# Editing a nanobody against an *Escherichia coli* alpha/beta fold hydrolase

The target is an *E. coli* alpha/beta fold hydrolase, or possibly one domain of it: MRNNIENIDMKTQNKLSFSENGPYNNKHGFPPMFFLYNTTLGENFFERQISFFSYRYRTFSVSISNDTCGDTTCSHTENDLKHHGNRIIALADSMNIKKFIICCVSENSNIALNTGAIYHDRVCGIILIGASFLDKKKINIVNPQPIKTITQPVLLLYGEHENGSITYPSEKINSKIKHPRVVMIPDGDKPVNRKQYSFTNNVIQYWLNDYFC

The starting nanobody, numbered sequentially, is: EVQLVESGGGLVQPGGSLRLSCAASGFSFSSFYYIHWVRRAPGKGEELVARIAPENGATYYADSVKGRFTISADISKNTAYLQMNSLRVEDTAVYYCARSPFIYDGGKPPGYFDHWGQGTLVTVSS

Structure prediction before any mutation:
Amino acid sequence: MRNNIENIDMKTQNKLSFSENGPYNNKHGFPPMFFLYNTTLGENFFERQISFFSYRYRTFSVSISNDTCGDTTCSHTENDLKHHGNRIIALADSMNIKKFIICCVSENSNIALNTGAIYHDRVCGIILIGASFLDKKKINIVNPQPIKTITQPVLLLYGEHENGSITYPSEKINSKIKHPRVVMIPDGDKPVNRKQYSFTNNVIQYWLNDYFC
Amino acid sequence: EVQLVESGGGLVQPGGSLRLSCAASGFSFSSFYYIHWVRRAPGKGEELVARIAPENGATYYADSVKGRFTISADISKNTAYLQMNSLRVEDTAVYYCARSPFIYDGGKPPGYFDHWGQGTLVTVSS
């Protein structure tokens, strides 16, 4: 079942558009999965993942951007990152979800990583898709405590053809991620979650089995 | 125990063909690994010849063998193959089958070979 209803944060009256699917096997032992999209990507960007994972997992497709600036630098203030994180948490609270996984493309990686760093008891895993998460200038994890790492599992996916060469996560990402798993999808083209959706889904499921069985 | 066993090497004249096989055991080709053919000519270092990701069929070839060699995999037989056509004297080498992951935990570098076969000799001479 899919719902395109804005969630109202009763405390702040902030809204997120979202839809919900599954679990269609009616078993509730796994963390829900939040797939974050923006207006450029469109609400169906993760349709292949929703269709695949909604049998076993409660899945959400969530709009996270009202920013008309197409440049990620317009949304990188500490207050902007906190605002997006608080809205995601308010949605989870409204659905009585204590722990969940965030999946997004690399343009939204700062939001996912900062939400995970701030709300480490709520975000239990993070999936980042696309090579741009490897650009250390675009990763800005802000934490008032000197937390040096993200302790949750993080899956970092990109396609072989997205980058001219294989690159490690930057030293900044490595110093902040305790349990990284980096996957280069063979012969993969961006966006790999759509173009190589079957292989991408298998890699995500393999990671889910390792960390969330 | 992971094992890679090469076969199909031998003596062949220039312009001839050979087909090498790499039979794998101890893991499945559906398990997110590259299978490589690597060769070592006498007195020379290792050269990556070809690579396949058996699960999705993606391949890579060294420039020195493009158009002459074809790598393939049969998942049901857990076996990779190197079809070598238009062989030249400079193709003479011991050919090794090697495995590497494309999933990198803890930030390990790409291109790390974790298992090797014992090799099979290919000699190209008149």
């Amino acid at each position: 079942m899919r719902n395109n209803i804005e969630n109202i944060d009763m405390k702040t009256q902030n809204k997120l558009s979202f839809s919900e699917n599954g679990p269609y096997n009616n078993k509730h032992g796994f963390p829900p999965m939040f797939f974050l999209y923006n207006t450029t990507l469109g609400e169906n960007f993760f349709e292949r993942q929703i269709s695949f994972f909604s049998y076993r997992y409660r899945t959400f497709s969530v709009s996270i951007s009202n920013d008309t600036c197409g440049d990620t630098t317009c949304s990188h203030t500490e207050n902007d990152l906190k605002h997006h994180g608080n809205r995601i948490i308010a949605l989870a609270d409204s659905m009585n979800i204590k722990k969940f996984i965030i999946c997004c493309v690399s343009e939204n990686s700062n939001i996912a990583l900062n939400t995970g760093a701030i709300y480490h008891d709520r975000v239990c895993g993070i999936i980042l898709i696309g090579a741009s998460f490897l650009d250390k200038k675009k990763i800005n994890i802000v934490n008032p405590q000197p937390i040096k790492t993200i302790t949750q599992p993080v899956l970092l996916l990109y396609g072989e053809h997205e980058n001219g060469s294989i690159t490690y996560p930057s030293e900044k990402i490595n110093s902040k991620i305790k349990h990284p798993r980096v996957v280069m999808i063979p012969d993969g083209d961006k966006p790999v979650n759509r173009k190589q959706y079957s292989f991408t889904n298998n890699v995500i499921q393999y990671w889910l089995n390792d960390y969330f069985c | 125990e992971v094992q890679l066993v090469e076969s199909g090497g031998g003596l062949v004249q220039p312009g001839g063909s050979l087909r090498l096989s790499c039979a794998a055991s101890g893991f499945s080709f559906s398990s997110f690994y590259y299978i490589h053919w690597v060769r070592r000519a006498p007195g020379k270092g290792e050269e990556l010849v070809a690579r396949i990701a058996p699960e999705n069929g993606a391949t890579y070839y060294a420039d020195s063998v493009k158009g002459r060699f074809t790598i393939s995999a049969d998942i049901s037989k857990n076996t990779a193959y190197l079809q070598m056509n238009s062989l030249r004297v400079e193709d003479t080498a011991v050919y090794y089958c090697a495995r590497s992951p494309f999933i990198y935990d803890g930030g390990k570098p790409p291109g790390y070979f974790d298992h090797w076969g014992q090799g099979t000799l290919v000699t190209v001479s008149s």

All structures and binding effects described here are computed predictions, not measurements.

## R51K

Problem: The binder's R51, in CDR2, forms a salt bridge with target E160. What happens with lysine there?

Solution: Predicted binding is essentially unchanged, and the parent sequence keeps R51. K51 makes the same bridge, and binder Y34 gains a hydrogen bond to E160. Either positive side chain seems to suit this acidic partner.

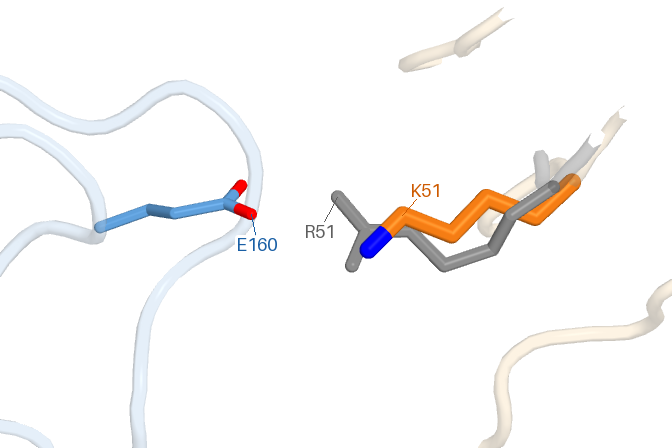
R51K beside target E160, with the old side chain gray, the new one orange and target residues blue. The close-ups each come from a single predicted structure, whose polar contacts are dashed; the text follows the consensus of the predictions, so the two can differ.

## I103Y

Problem: I103, in CDR3, rests against target R181, V183 and Y206. How does tyrosine fare?

Solution: The mutant is expected to be a weaker binder, so I103 stays. The model cannot place it reliably, leaving no contacts to explain the result, though the ring may be too bulky.

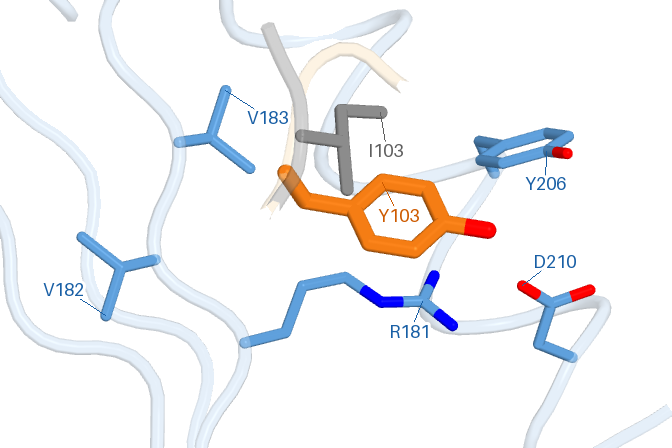
I103Y near target R181, V183 and Y206.

## E55A

Problem: E55, in CDR2, lies against F199 on a target helix. What does trimming it to alanine do?

Solution: The edit is predicted to be advantageous and joins the parent sequence. A55 still touches F199, while binder Y104 and D105 gain packing against target Y168 and R181, respectively. A small nonpolar group probably suits the phenyl ring better than a charge does.

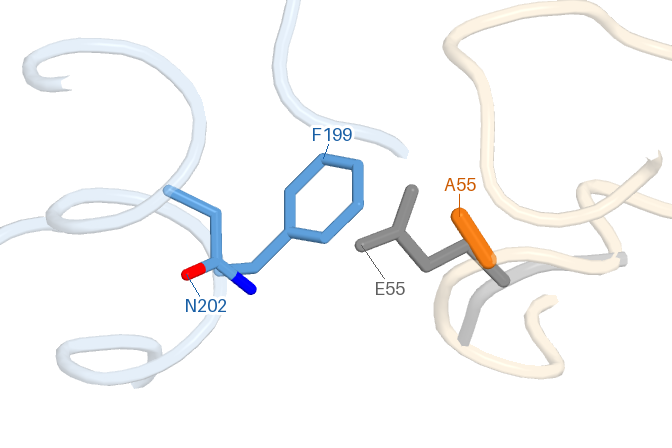
E55A near target F199 and N202.

## Y34W/Y104W

Problem: Y34, in CDR1, touches target P186. Y104, in CDR3, touches target Y168 and V182 and shares a backbone hydrogen bond with V182. What if both become tryptophan?

Solution: The mutant comes out ahead in the prediction, and both edits are carried forward. The tryptophans keep the same contacts. Their larger rings may cover these surfaces more fully, but neither edit can be credited alone.

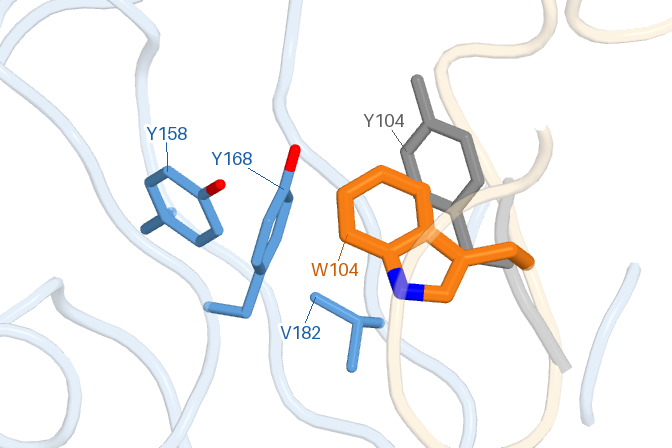
Y104W near target Y158, Y168 and V182.

## I103L

Problem: Binder I103 contacts target R181, V183 and Y206. Does switching to its isomer, leucine, matter?

Solution: Predicted binding is improved, and L103 enters the parent sequence. It touches the same three residues, while binder F32 loses contact with target V203. The contacts do not explain the gain; perhaps branching farther from the backbone fits better.

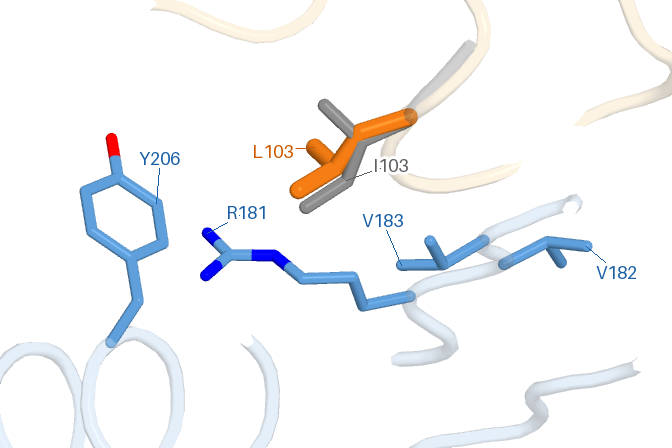
I103L near target R181, V183 and Y206.

## N56V/D105E

Problem: N56, in CDR2, touches target P186 and F199 and hydrogen-bonds to the P186 backbone. D105, in CDR3, forms a salt bridge with target R181. How do valine and glutamate compare?

Solution: The mutant is far less likely to bind, by the model, and is set aside. E105 keeps the bridge and packs against R181. V56 keeps its packing but lacks the hydrogen bond, and binder A55 loses target F199. The missing bond is a plausible cause, although the edits are not separated.

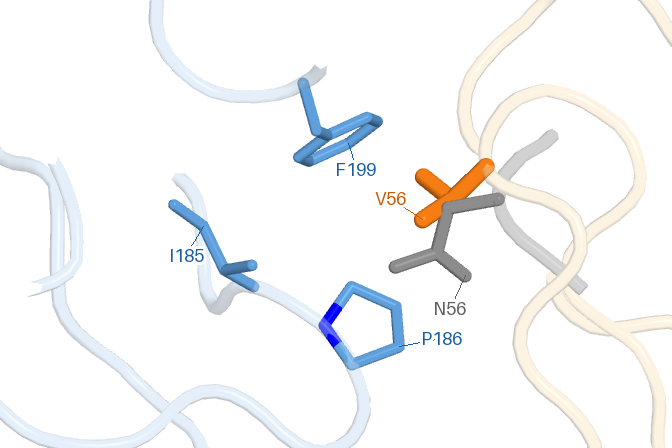
N56V near target I185, P186 and F199.

## F32V

Problem: F32, in CDR1, sits against target F199 and Y206. What follows from a smaller hydrophobic residue?

Solution: Predicted binding is greatly reduced, so F32 stays. V32 makes no steady contact with the target, probably because it is too short to reach the two aromatic rings.

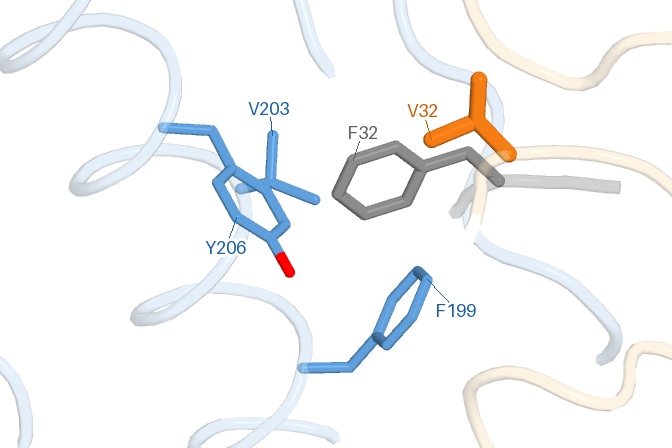
F32V near target F199, V203 and Y206.

## R51N

Problem: Binder R51 pairs with the charge of target E160. What is the effect of asparagine?

Solution: The edit is predicted to be highly damaging and is dropped. The mutant's placement is uncertain. Since lysine is tolerated, the position likely needs positive charge, reach or both.

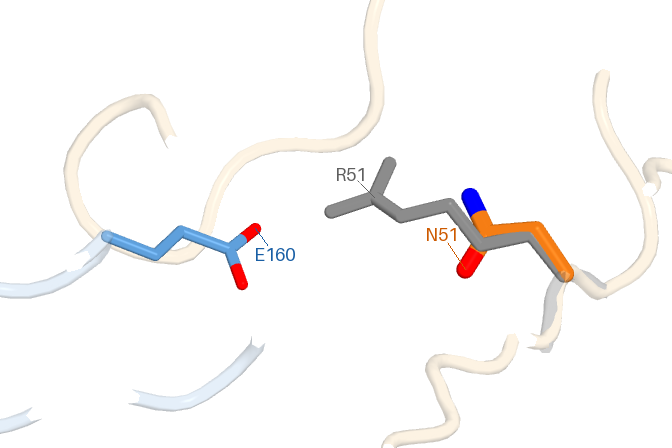
R51N, overlaid on the parent sequence's pose, beside target E160.

## L103F

Problem: Binder L103 nestles against target R181, V183 and Y206. How does phenylalanine do?

Solution: It comes out far behind in the prediction, and L103 remains. F103 touches only V183. Binder G106 loses its backbone hydrogen bond to target P180, although binder F32 regains target V203. Together with the tyrosine result, this suggests that a ring fits poorly and disturbs the loop.

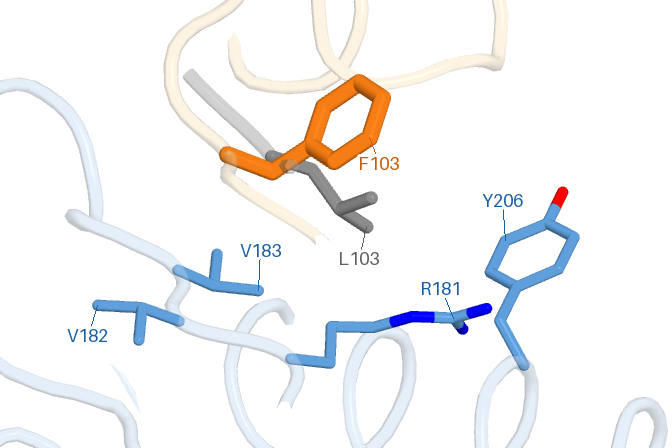
L103F near target R181, V183 and Y206.

## L103D

Problem: Binder L103 touches the target's positively charged R181 as well as V183 and Y206. What does aspartate do here?

Solution: A much weaker binder is expected, so leucine is kept. No dependable pose emerges. The cost of placing a charge against V183 and Y206 probably outweighs any attraction to R181.

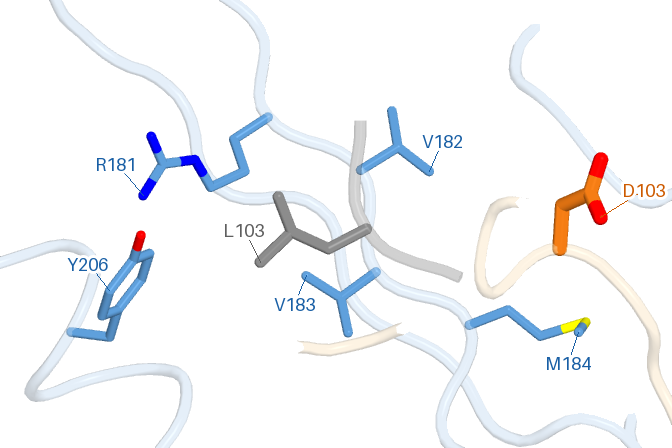
L103D, overlaid on the parent sequence's pose, near target R181, V183 and Y206.

## R51Q/D105M

Problem: Binder R51 and D105 form salt bridges with target E160 and R181, respectively. What if both become neutral?

Solution: Predicted binding is sharply reduced, and neither edit is kept. The model gives no trustworthy arrangement to inspect. Neither new residue can form a salt bridge, a likely reason, but each edit's share is unknown.

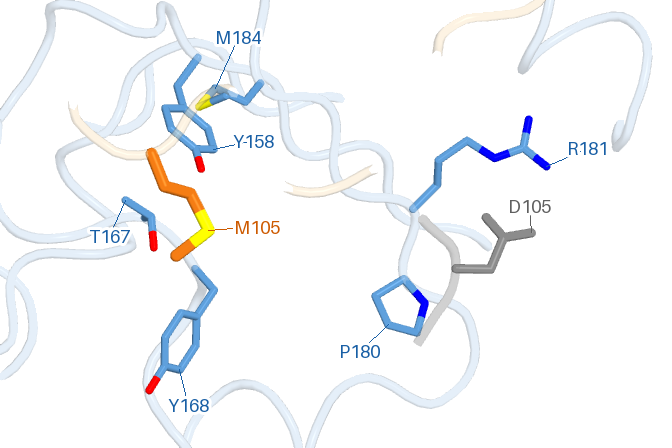
D105M, overlaid on the parent sequence's pose, near target Y168, P180 and R181.

## W104D

Problem: Binder W104 lies against target V182, and their backbones share a hydrogen bond. How does aspartate compare?

Solution: By the model, this mutant is much less likely to bind, and W104 stays. Its contacts cannot be assigned with confidence. A small, charged side chain presumably cannot replace the ring's broad packing surface.

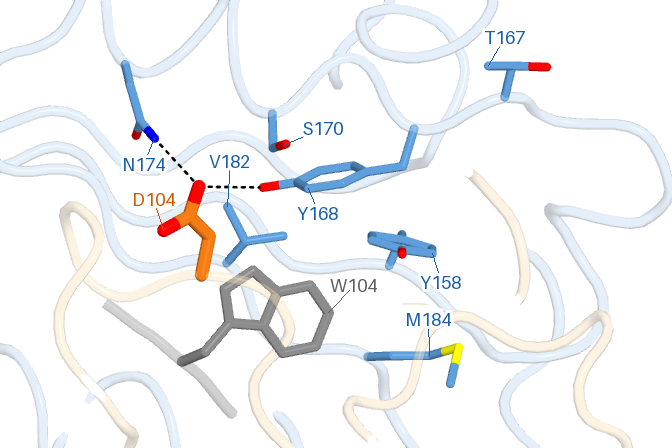
W104D near target Y158, Y168 and V182.

## D105G/P109L

Problem: In CDR3, D105 pairs with target R181, and P109 touches target Y168. What do glycine and leucine bring?

Solution: The pair is predicted to be very damaging and is discarded. L109 touches Y168 and adds a backbone hydrogen bond to it, and binder F32 and F102 gain contacts with target V203 and M184. However, G105 loses the salt bridge and only grazes target P180, while binder G106 loses its bond to P180. These losses may outweigh the gains, though neither edit is tested alone.

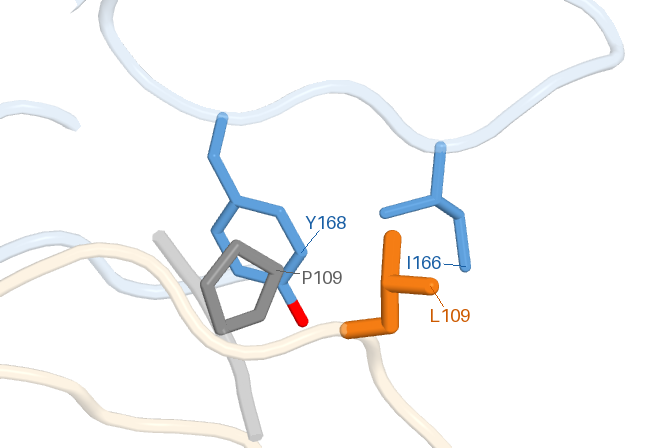
P109L near target I166 and Y168, with the old binder overlaid on the new pose.

## G106P

Problem: G106, in CDR3, shares a backbone hydrogen bond with target P180. What changes with proline?

Solution: Predicted binding is reduced, so glycine remains. P106 touches P180 without the bond, and binder P109 loses target Y168. Proline lacks an amide hydrogen and restricts the backbone, either of which could upset pairing with the target strand.

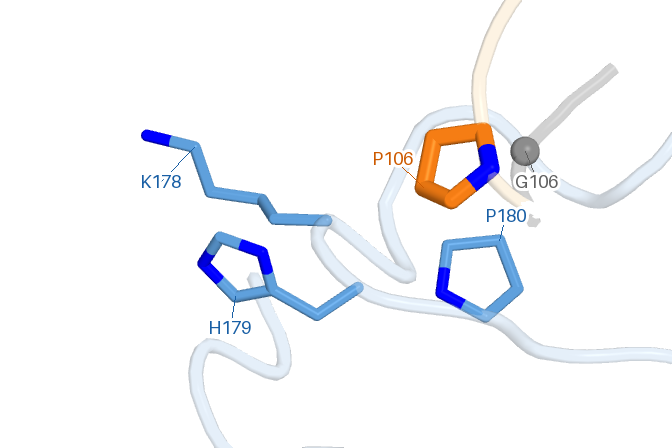
G106P near target K178, H179 and P180.

## W104L/P109H

Problem: Binder W104 meets target V182 through packing and a backbone hydrogen bond, while binder P109 touches target Y168. How do leucine and histidine fare?

Solution: The mutant comes out far behind in the prediction and is not adopted. H109 touches target Y168 and P169. L104 keeps the backbone bond but no longer packs against V182. That loss may matter, although the histidine could also be responsible.

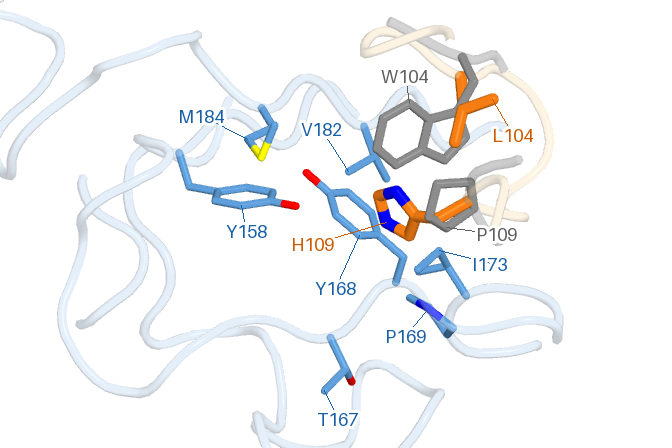
W104L/P109H near target Y168, P169 and V182.

## The final design

The best design overall carries Y34W/E55A/I103L/Y104W and is expected to be a much stronger binder than the starting nanobody, with a confidently predicted interface.

Its sequence is: EVQLVESGGGLVQPGGSLRLSCAASGFSFSSFYWIHWVRRAPGKGEELVARIAPANGATYYADSVKGRFTISADISKNTAYLQMNSLRVEDTAVYYCARSPFLWDGGKPPGYFDHWGQGTLVTVSS

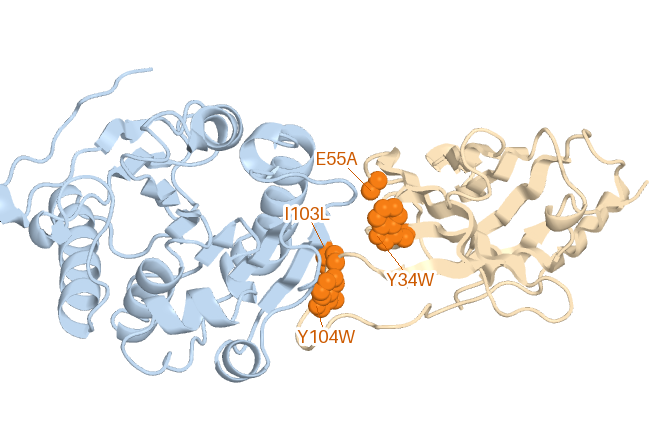
The final complex, with the target pale blue, the binder pale orange and side chains that differ from the start as orange spheres.

## What this target wants from a binder

The predictions favor a CDR3 that pairs with the target strand, with backbone hydrogen bonds from binder F102, W104 and G106 to target M184, V182 and P180. Along this stretch they prefer leucine at 103, a large aromatic residue at 104 and glycine at 106.

Nearby, they favor binder F32 against target F199 and Y206, and alanine over glutamate at 55. Binder W34 and the hydrogen-bonding N56 meet target P186, and binder P109 meets target Y168, though these positions are tested only in paired edits. Charges are best matched, with arginine or lysine at 51 for target E160 and, probably, an acidic residue at 105 for target R181.

The predictions argue against a ring or negative charge at 103, aspartate at 104, proline at 106, a small residue at 32 and a neutral one at 51.